Target, the mycothiol-dependent maleylpyruvate isomerase metal-binding domain-containing protein from bacteria: MRHTRREVVDRTVREFEQLERLVLRLRPADWRRRVPRPETKDPWTVKDALAHIVYWKEHSARVFRGDKRPPEMRGLDVNAGNAVIYGRWRNRRPADIVRWHRRVQQQVLLTLRERPDDWFSGKERGASWPGDFDGHSAWHRVRDIEAAISGTQKNKPPSGRLSKDSPKRSVDDGRR

Starting design, a 63-residue minibinder: MVDKEEMRKVFEEGVEEAGMELFFFDPELFDKEVEKLYKEAEKNGLPPSEVVKAAIEKQKAAL

The two are predicted to dock like this:
Amino acid sequence: MRHTRREVVDRTVREFEQLERLVLRLRPADWRRRVPRPETKDPWTVKDALAHIVYWKEHSARVFRGDKRPPEMRGLDVNAGNAVIYGRWRNRRPADIVRWHRRVQQQVLLTLRERPDDWFSGKERGASWPGDFDGHSAWHRVRDIEAAISGTQKNKPPSGRLSKDSPKRSVDDGRR
Amino acid sequence: MVDKEEMRKVFEEGVEEAGMELFFFDPELFDKEVEKLYKEAEKNGLPPSEVVKAAIEKQKAAL
Repeated sequence: MRHTRREVVDRTVREFEQLERLVLRLRPADWRRRVPRPETKDPWTVKDALAHIVYWKEHSARVFRGDKRPPEMRGLDVNAGNAVIYGRWRNRRPADIVRWHRRVQQQVLLTLRERPDDWFSGKERGASWPGDFDGHSAWHRVRDIEAAISGTQKNKPPSGRLSKDSPKRSVDDGRR
Repeated sequence: MVDKEEMRKVFEEGVEEAGMELFFFDPELFDKEVEKLYKEAEKNGLPPSEVVKAAIEKQKAAL
């Protein structure tokens, strides 16, 4: 037996909670921070990276229910599909993406509840990947978001005459 | 020499091994990818498994 429903649900909930904690830490300015992507010229921001994670998670739930891709996504490889996602969601507000992220989790949980028990045991080819709702690719996008916002905790940009009388670190001369 | 039916079988197996069935659950995409990889393997004299593995890893990394 490859998996159990409980194992997959517990992992899915844990991974959602980690993403939700990240989302709750995003300040208004964080949403506009750039997330570089070497495979595209699309100028992703943190908001675009979150929309990407949410889209592919929703896609997985859709496939498990037997639904086809939307017509605009059919026949597209990963990079082409990502460009369509970017174009479609780039003008949505952060609050709309956050609501979508939470709705997709409910779709995932309902989909997992409705699958027969042997779907989790890996008796059918392809049906054995329920833990990939958030996917390995979602985690490297989470890391990209975290990298994009990590500088906001270290300092405000020195705008000249801040109270800068603290001595320079002797060994940490690039930490700011 | 690799034929297209062999490439299709190798690609299907590679997709399953990589856990990419959900993404490639699209017949139009699947067929396009098989055709592209068949031509690449023929042009460069590469084994189907090598071409398939590299292509799937590139797609998975971008997902």

The target site combines a largely hydrophobic helix face (Trp56, His59, Val63, Phe64), a loop running from Arg69 through Gly75 to Asp77, and a patch around Val78, Asn79 and Asn82. The binder meets it mainly with the loop after its first helix, the start of its second helix and its C-terminal end. All structures and binding verdicts here are computed rather than measured. Substitutions are always on the binder, and each variant is compared with the incumbent, the best design so far.

With asparagine in place of Glu12 and threonine in place of Leu29, the binder is predicted to bind far more tightly. In the second helix, Leu29 only rests against the target loop, whereas Thr29 hydrogen-bonds to target Arg69 and the Gly75 backbone. Asn12 gives up a salt bridge to target Arg125. The new polar bonds plausibly explain the gain, though neither substitution is isolated. Both carry forward.

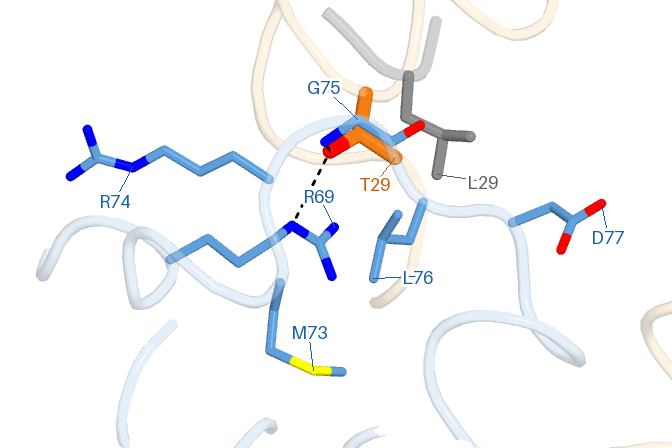
Threonine (orange) in place of Leu29 (gray), with target Arg69, Gly75 and Leu76 in blue. Throughout, dashed lines are the polar contacts of just the one model drawn; the text goes by what most predictions agree on, which may be fewer bonds.

Isoleucine in place of Leu22 with glycine in place of Ala62 is a large predicted regression. Loop position 22 trades target Phe64 and Phe133 for Ser60, and position 62, in the third helix, loses a backbone hydrogen bond to target Arg141. Their effects cannot be separated.

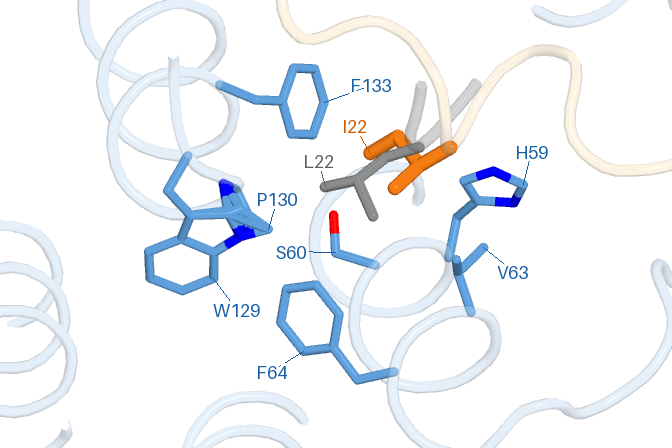
Isoleucine in place of Leu22, beside target Val63, Phe64 and Phe133.

The complex with phenylalanine in place of Gly19 and glutamate in place of Thr29 is modelled as far weaker. No reliable arrangement emerges, so contacts cannot explain the loss.

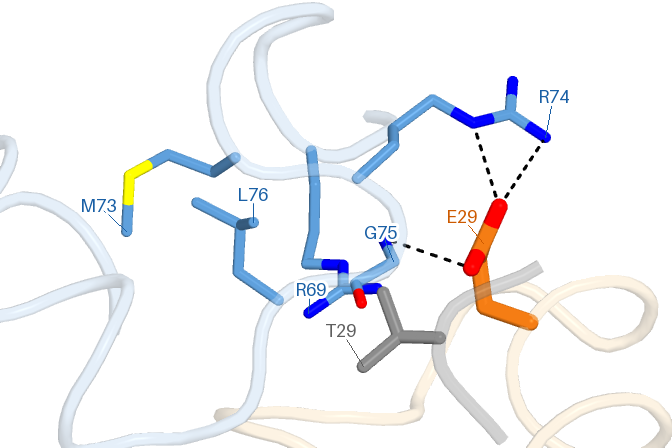
Glutamate in place of Thr29, beside target Arg69 and Gly75.

For methionine in place of Leu22 and asparagine in place of Thr29, the computed call is strongly unfavorable. Both positions lie in the incumbent's interface, but this variant cannot be placed with confidence.

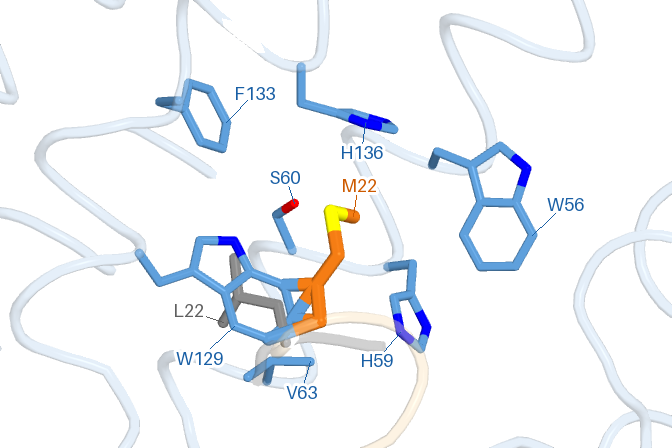
Methionine in place of Leu22, beside target His59 and Val63.

Carrying arginine in place of Glu17, isoleucine in place of Leu22 and glutamate in place of Phe25, the binder forms a stronger predicted interaction. Glu25 still touches target Val63 and takes over the salt bridge to target Arg69 from binder Asp26, so an acid seems to suit this spot. Ile22 lies against target His59, Ser60, Val63 and Phe64, while Arg17 makes no lasting contact. This becomes the incumbent.

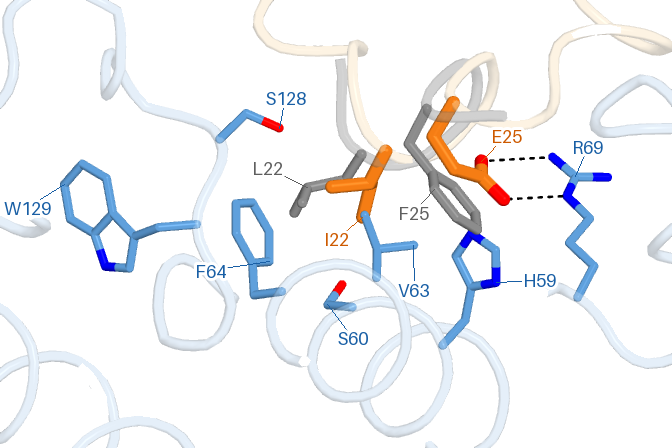
Isoleucine in place of Leu22 and glutamate in place of Phe25, beside target Val63 and Arg69.

With asparagine in place of Ile22, serine in place of Phe23, phenylalanine in place of Glu25 and arginine in place of Glu28, binding is predicted to be far looser. The geometry is uncertain, but the variant removes the hydrophobic side chains covering target Trp56 and Phe64, along with the acid paired with target Arg69.

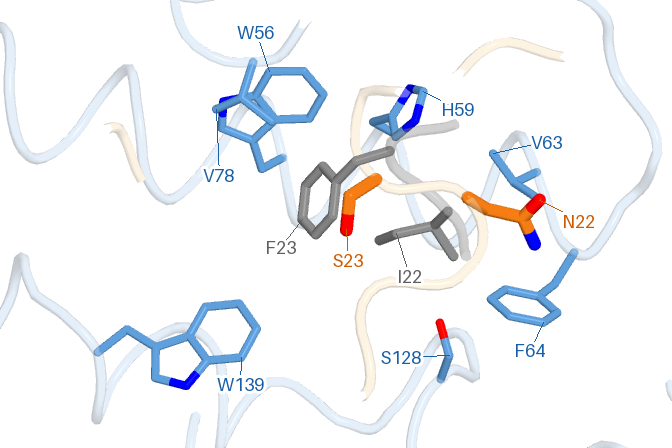
Asparagine in place of Ile22 and serine in place of Phe23, laid onto the earlier pose near target Trp56 and Val63.

Tyrosine in place of Phe23 with asparagine in place of Lys32 is a predicted improvement. Tyr23 preserves the aromatic packing against target Trp56 and Val78, with no evident partner for its hydroxyl. Asn32 hydrogen-bonds to the backbone of target Gly75, which lysine merely touches. Both are kept.

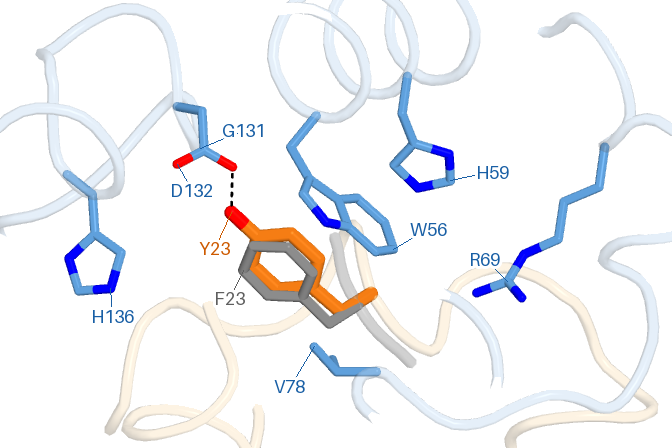
Tyrosine in place of Phe23, beside target Trp56 and Val78.

The complex with phenylalanine in place of Tyr23 and serine in place of Glu25 is expected to hold far less tightly. The ring keeps the same contacts, but Ser25 loses the salt bridge to target Arg69 and only grazes Val63, which suggests that the missing acid matters.

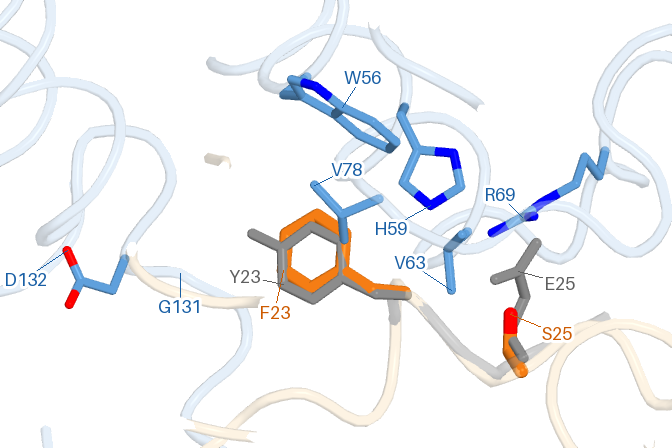
Phenylalanine in place of Tyr23 and serine in place of Glu25, beside target Trp56 and Arg69.

Glutamate in place of Asp26 with threonine in place of Ala62 is computed to be strongly unfavorable. Glu26 retains the aspartate's contacts and reaches target Arg74. Thr62 leaves target Val78 but touches Glu39 and hydrogen-bonds to Asn79. These contacts do not explain the drop.

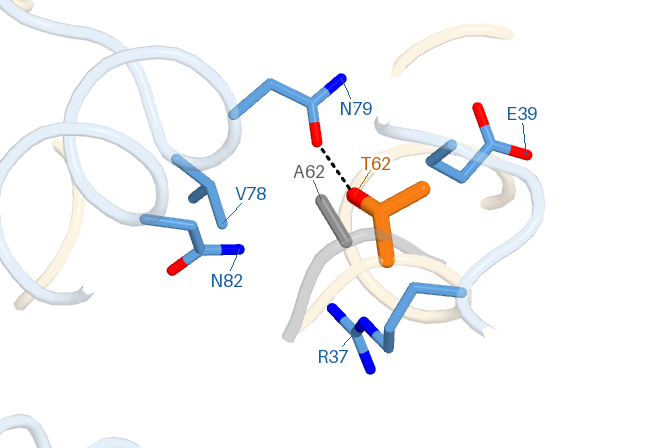
Threonine in place of Ala62, beside target Glu39 and Asn79.

Carrying leucine in place of Ile22, asparagine in place of Glu25, leucine in place of Ala62 and arginine in place of Leu63, the binder has a far weaker predicted interaction and no dependable pose. Bulk and charge beside target Val78 may contribute, as may losing the acid at 25.

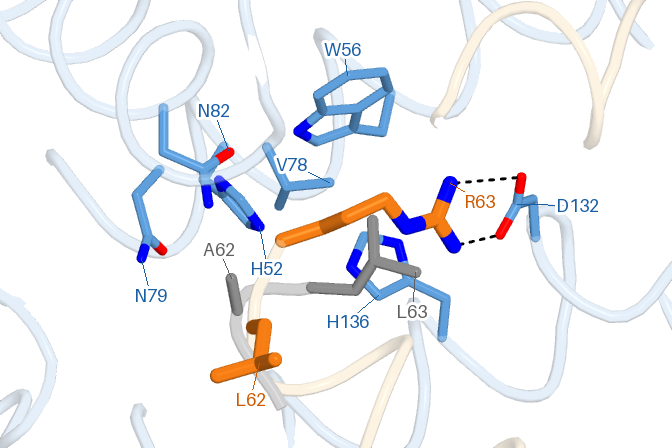
Arginine in place of Leu63 and leucine in place of Ala62, beside target Trp56 and Val78.

With arginine in place of Lys9, serine in place of Glu33, tyrosine in place of Ala55 and glycine in place of Ala62, predicted binding is tighter. Ser33 removes a negative charge near target Asp77, and Tyr55 reaches from the third helix to pack against and hydrogen-bond with that aspartate, plausibly turning repulsion into attraction. Gly62 keeps the backbone bonds to target Arg37 and Asn82, and Arg9 has no steady partner. All four carry forward.

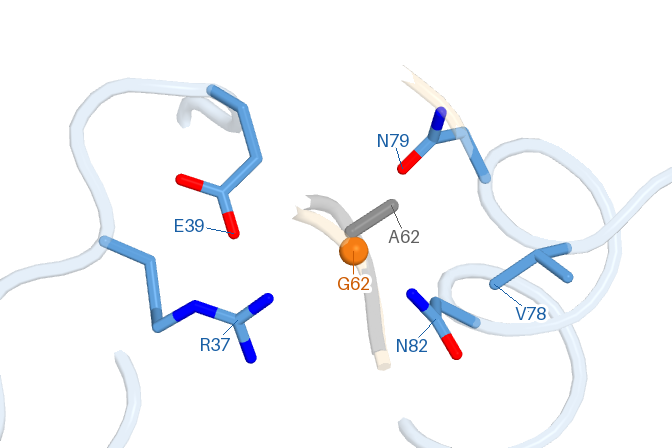
Glycine in place of Ala62, beside target Arg37 and Asn82.

Phenylalanine in place of Glu21 with histidine in place of Ser33 is a large computed step back. Phe21 gains packing with target Val63 and Arg125, and His33 with target Asp77. However, binder Tyr23 leaves target His59 and binder Asp26 loses its bond to target Gly75, so the added rings may unsettle the binding loop.

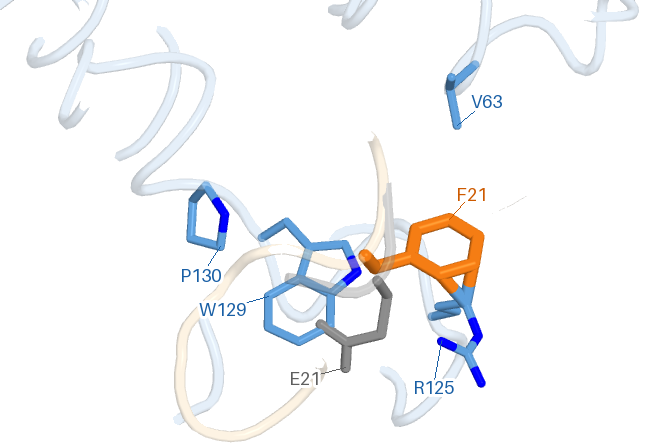
Phenylalanine in place of Glu21, beside target Val63 and Arg125.

The complex with isoleucine in place of Tyr23, asparagine in place of Glu25 and serine in place of both Thr29 and Tyr55 is modelled as far looser. Ser29 preserves threonine's hydrogen bonds but not its packing against target Leu76. Ile23 loses target His59, Asn25 loses target Arg69, and Ser55 no longer reaches target Asp77. Any of these could contribute.

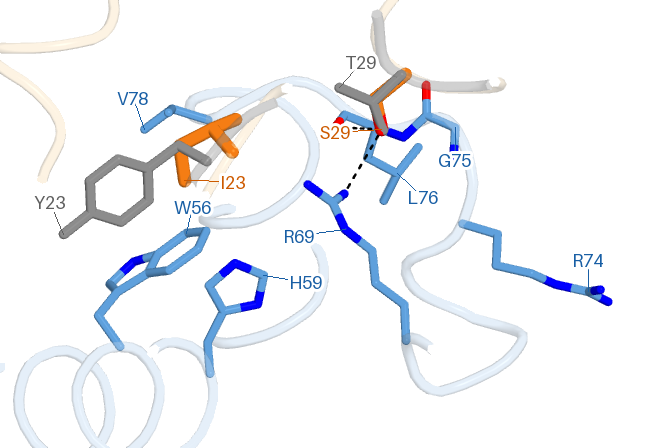
Serine in place of Thr29 and isoleucine in place of Tyr23, beside target Trp56, Arg69 and Leu76.

For leucine in place of both Glu25 and Thr29, with alanine in place of Gly62, the prediction is strongly unfavorable. Leucine side chains can supply neither the salt bridge nor the hydrogen bonds to the target loop. The binder shifts, and its Ile22 loses target His59, Ser60 and Val63.

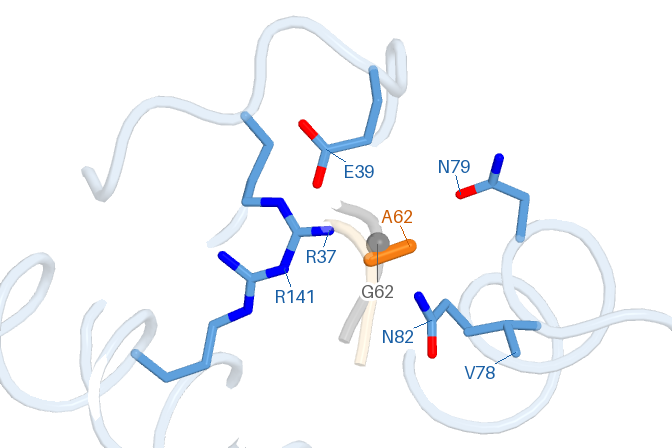
Alanine in place of Gly62, beside target Val78 and Asn82.

Carrying phenylalanine in place of Gly19, methionine in place of Ile22, asparagine in place of Thr29 and tyrosine in place of Leu63, the binder is expected to interact far more weakly. Its loop, second helix and terminus change together, and without a trustworthy pose the cause stays open.

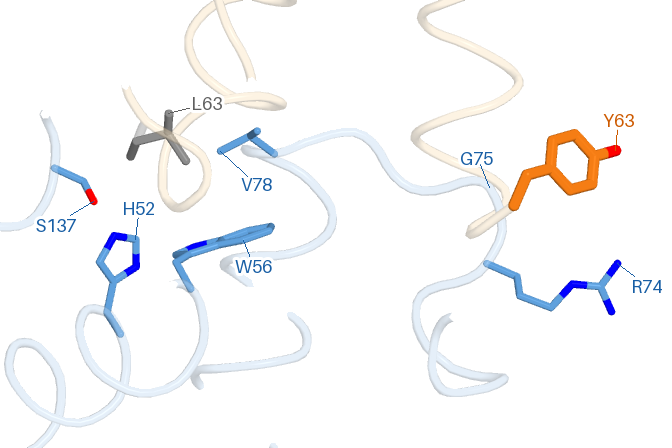
Tyrosine in place of Leu63, laid onto the earlier pose near target His52 and Trp56.

With tryptophan in place of Thr29 and serine in place of Gly62, modelled binding is far looser. Trp29 spreads across the target loop without threonine's hydrogen bonds, and binder Tyr55 loses target Asp77, perhaps through crowding. Ser62 gains bonds to target Asn79 and Arg141 but loses Arg37.

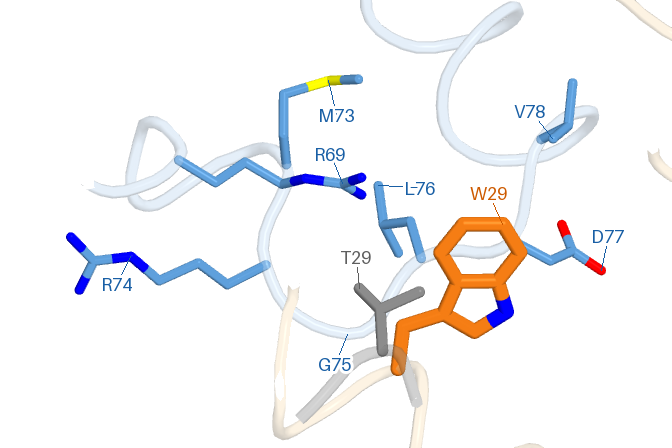
Tryptophan in place of Thr29, beside target Arg69, Gly75 and Asp77.

Methionine in place of Ile22, tyrosine in place of Phe24, leucine in place of Thr29 and alanine in place of Gly62 make a large predicted regression. The binder sits differently: Met22 moves from the helix face to target Arg69, Asp77 and Val78, and Tyr23 leaves target Trp56. Leu29 again offers only packing.

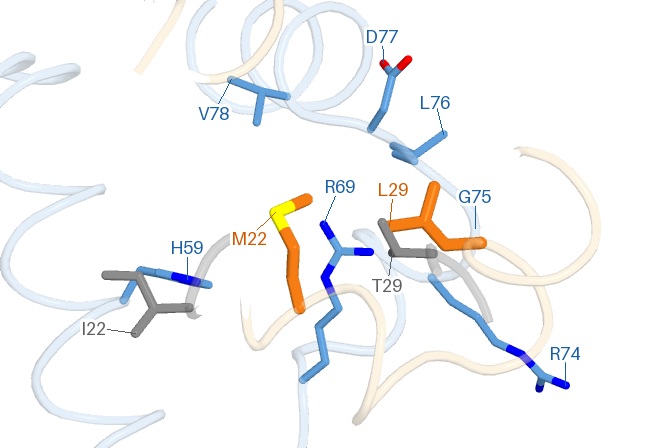
Leucine in place of Thr29 and methionine in place of Ile22, beside target Arg69 and Asp77.

The complex with alanine in place of Gly19 and isoleucine in place of Glu28 is predicted to be far weaker, with no well-defined arrangement. Isoleucine cannot reproduce the salt bridge from Glu28 to target Arg74. Gly19 has no steady contact, but may let the binder's loop turn.

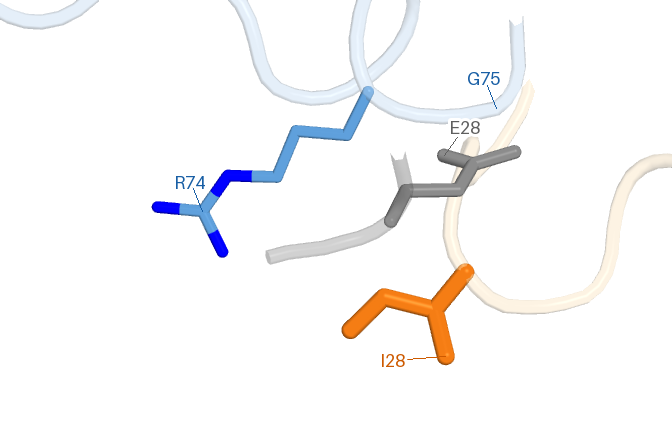
Isoleucine in place of Glu28, beside target Arg74 and Gly75.

The best design overall, predicted to bind far better than the start, carries Arg9, Asn12, Arg17, Ile22, Tyr23, Glu25, Thr29, Asn32, Ser33, Tyr55 and Gly62: MVDKEEMRRVFNEGVERAGMEIYFEDPETFDNSVEKLYKEAEKNGLPPSEVVKAYIEKQKAGL

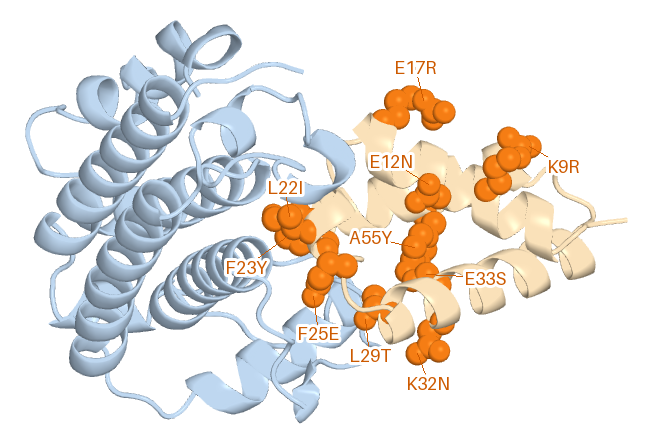
The final complex, with the target pale blue, the binder pale orange and side chains that differ from the start as orange spheres.

The predictions favor a branched hydrophobic residue at binder position 22 against target Val63 and Phe64, with an aromatic ring at 23 and leucine at 63 against target Trp56 and Val78. Along the target loop they favor polar partners: acids at 25 and 28 for its Arg69 and Arg74, and binder Asp26, Thr29 and Asn32 for its backbone around Gly75. Near target Asp77 they prefer a small neutral residue at 33 and tyrosine at 55. Position 62 bonds through its backbone, and the favored designs keep it as glycine or alanine.

Substitutions always come in groups here, so each preference is an inference. On that basis, the predictions argue against replacing Gly19 or Thr29, removing the acid at 25, putting methionine at 22, enlarging the last two residues, or trading hydrogen bonds to the target loop for hydrophobic bulk.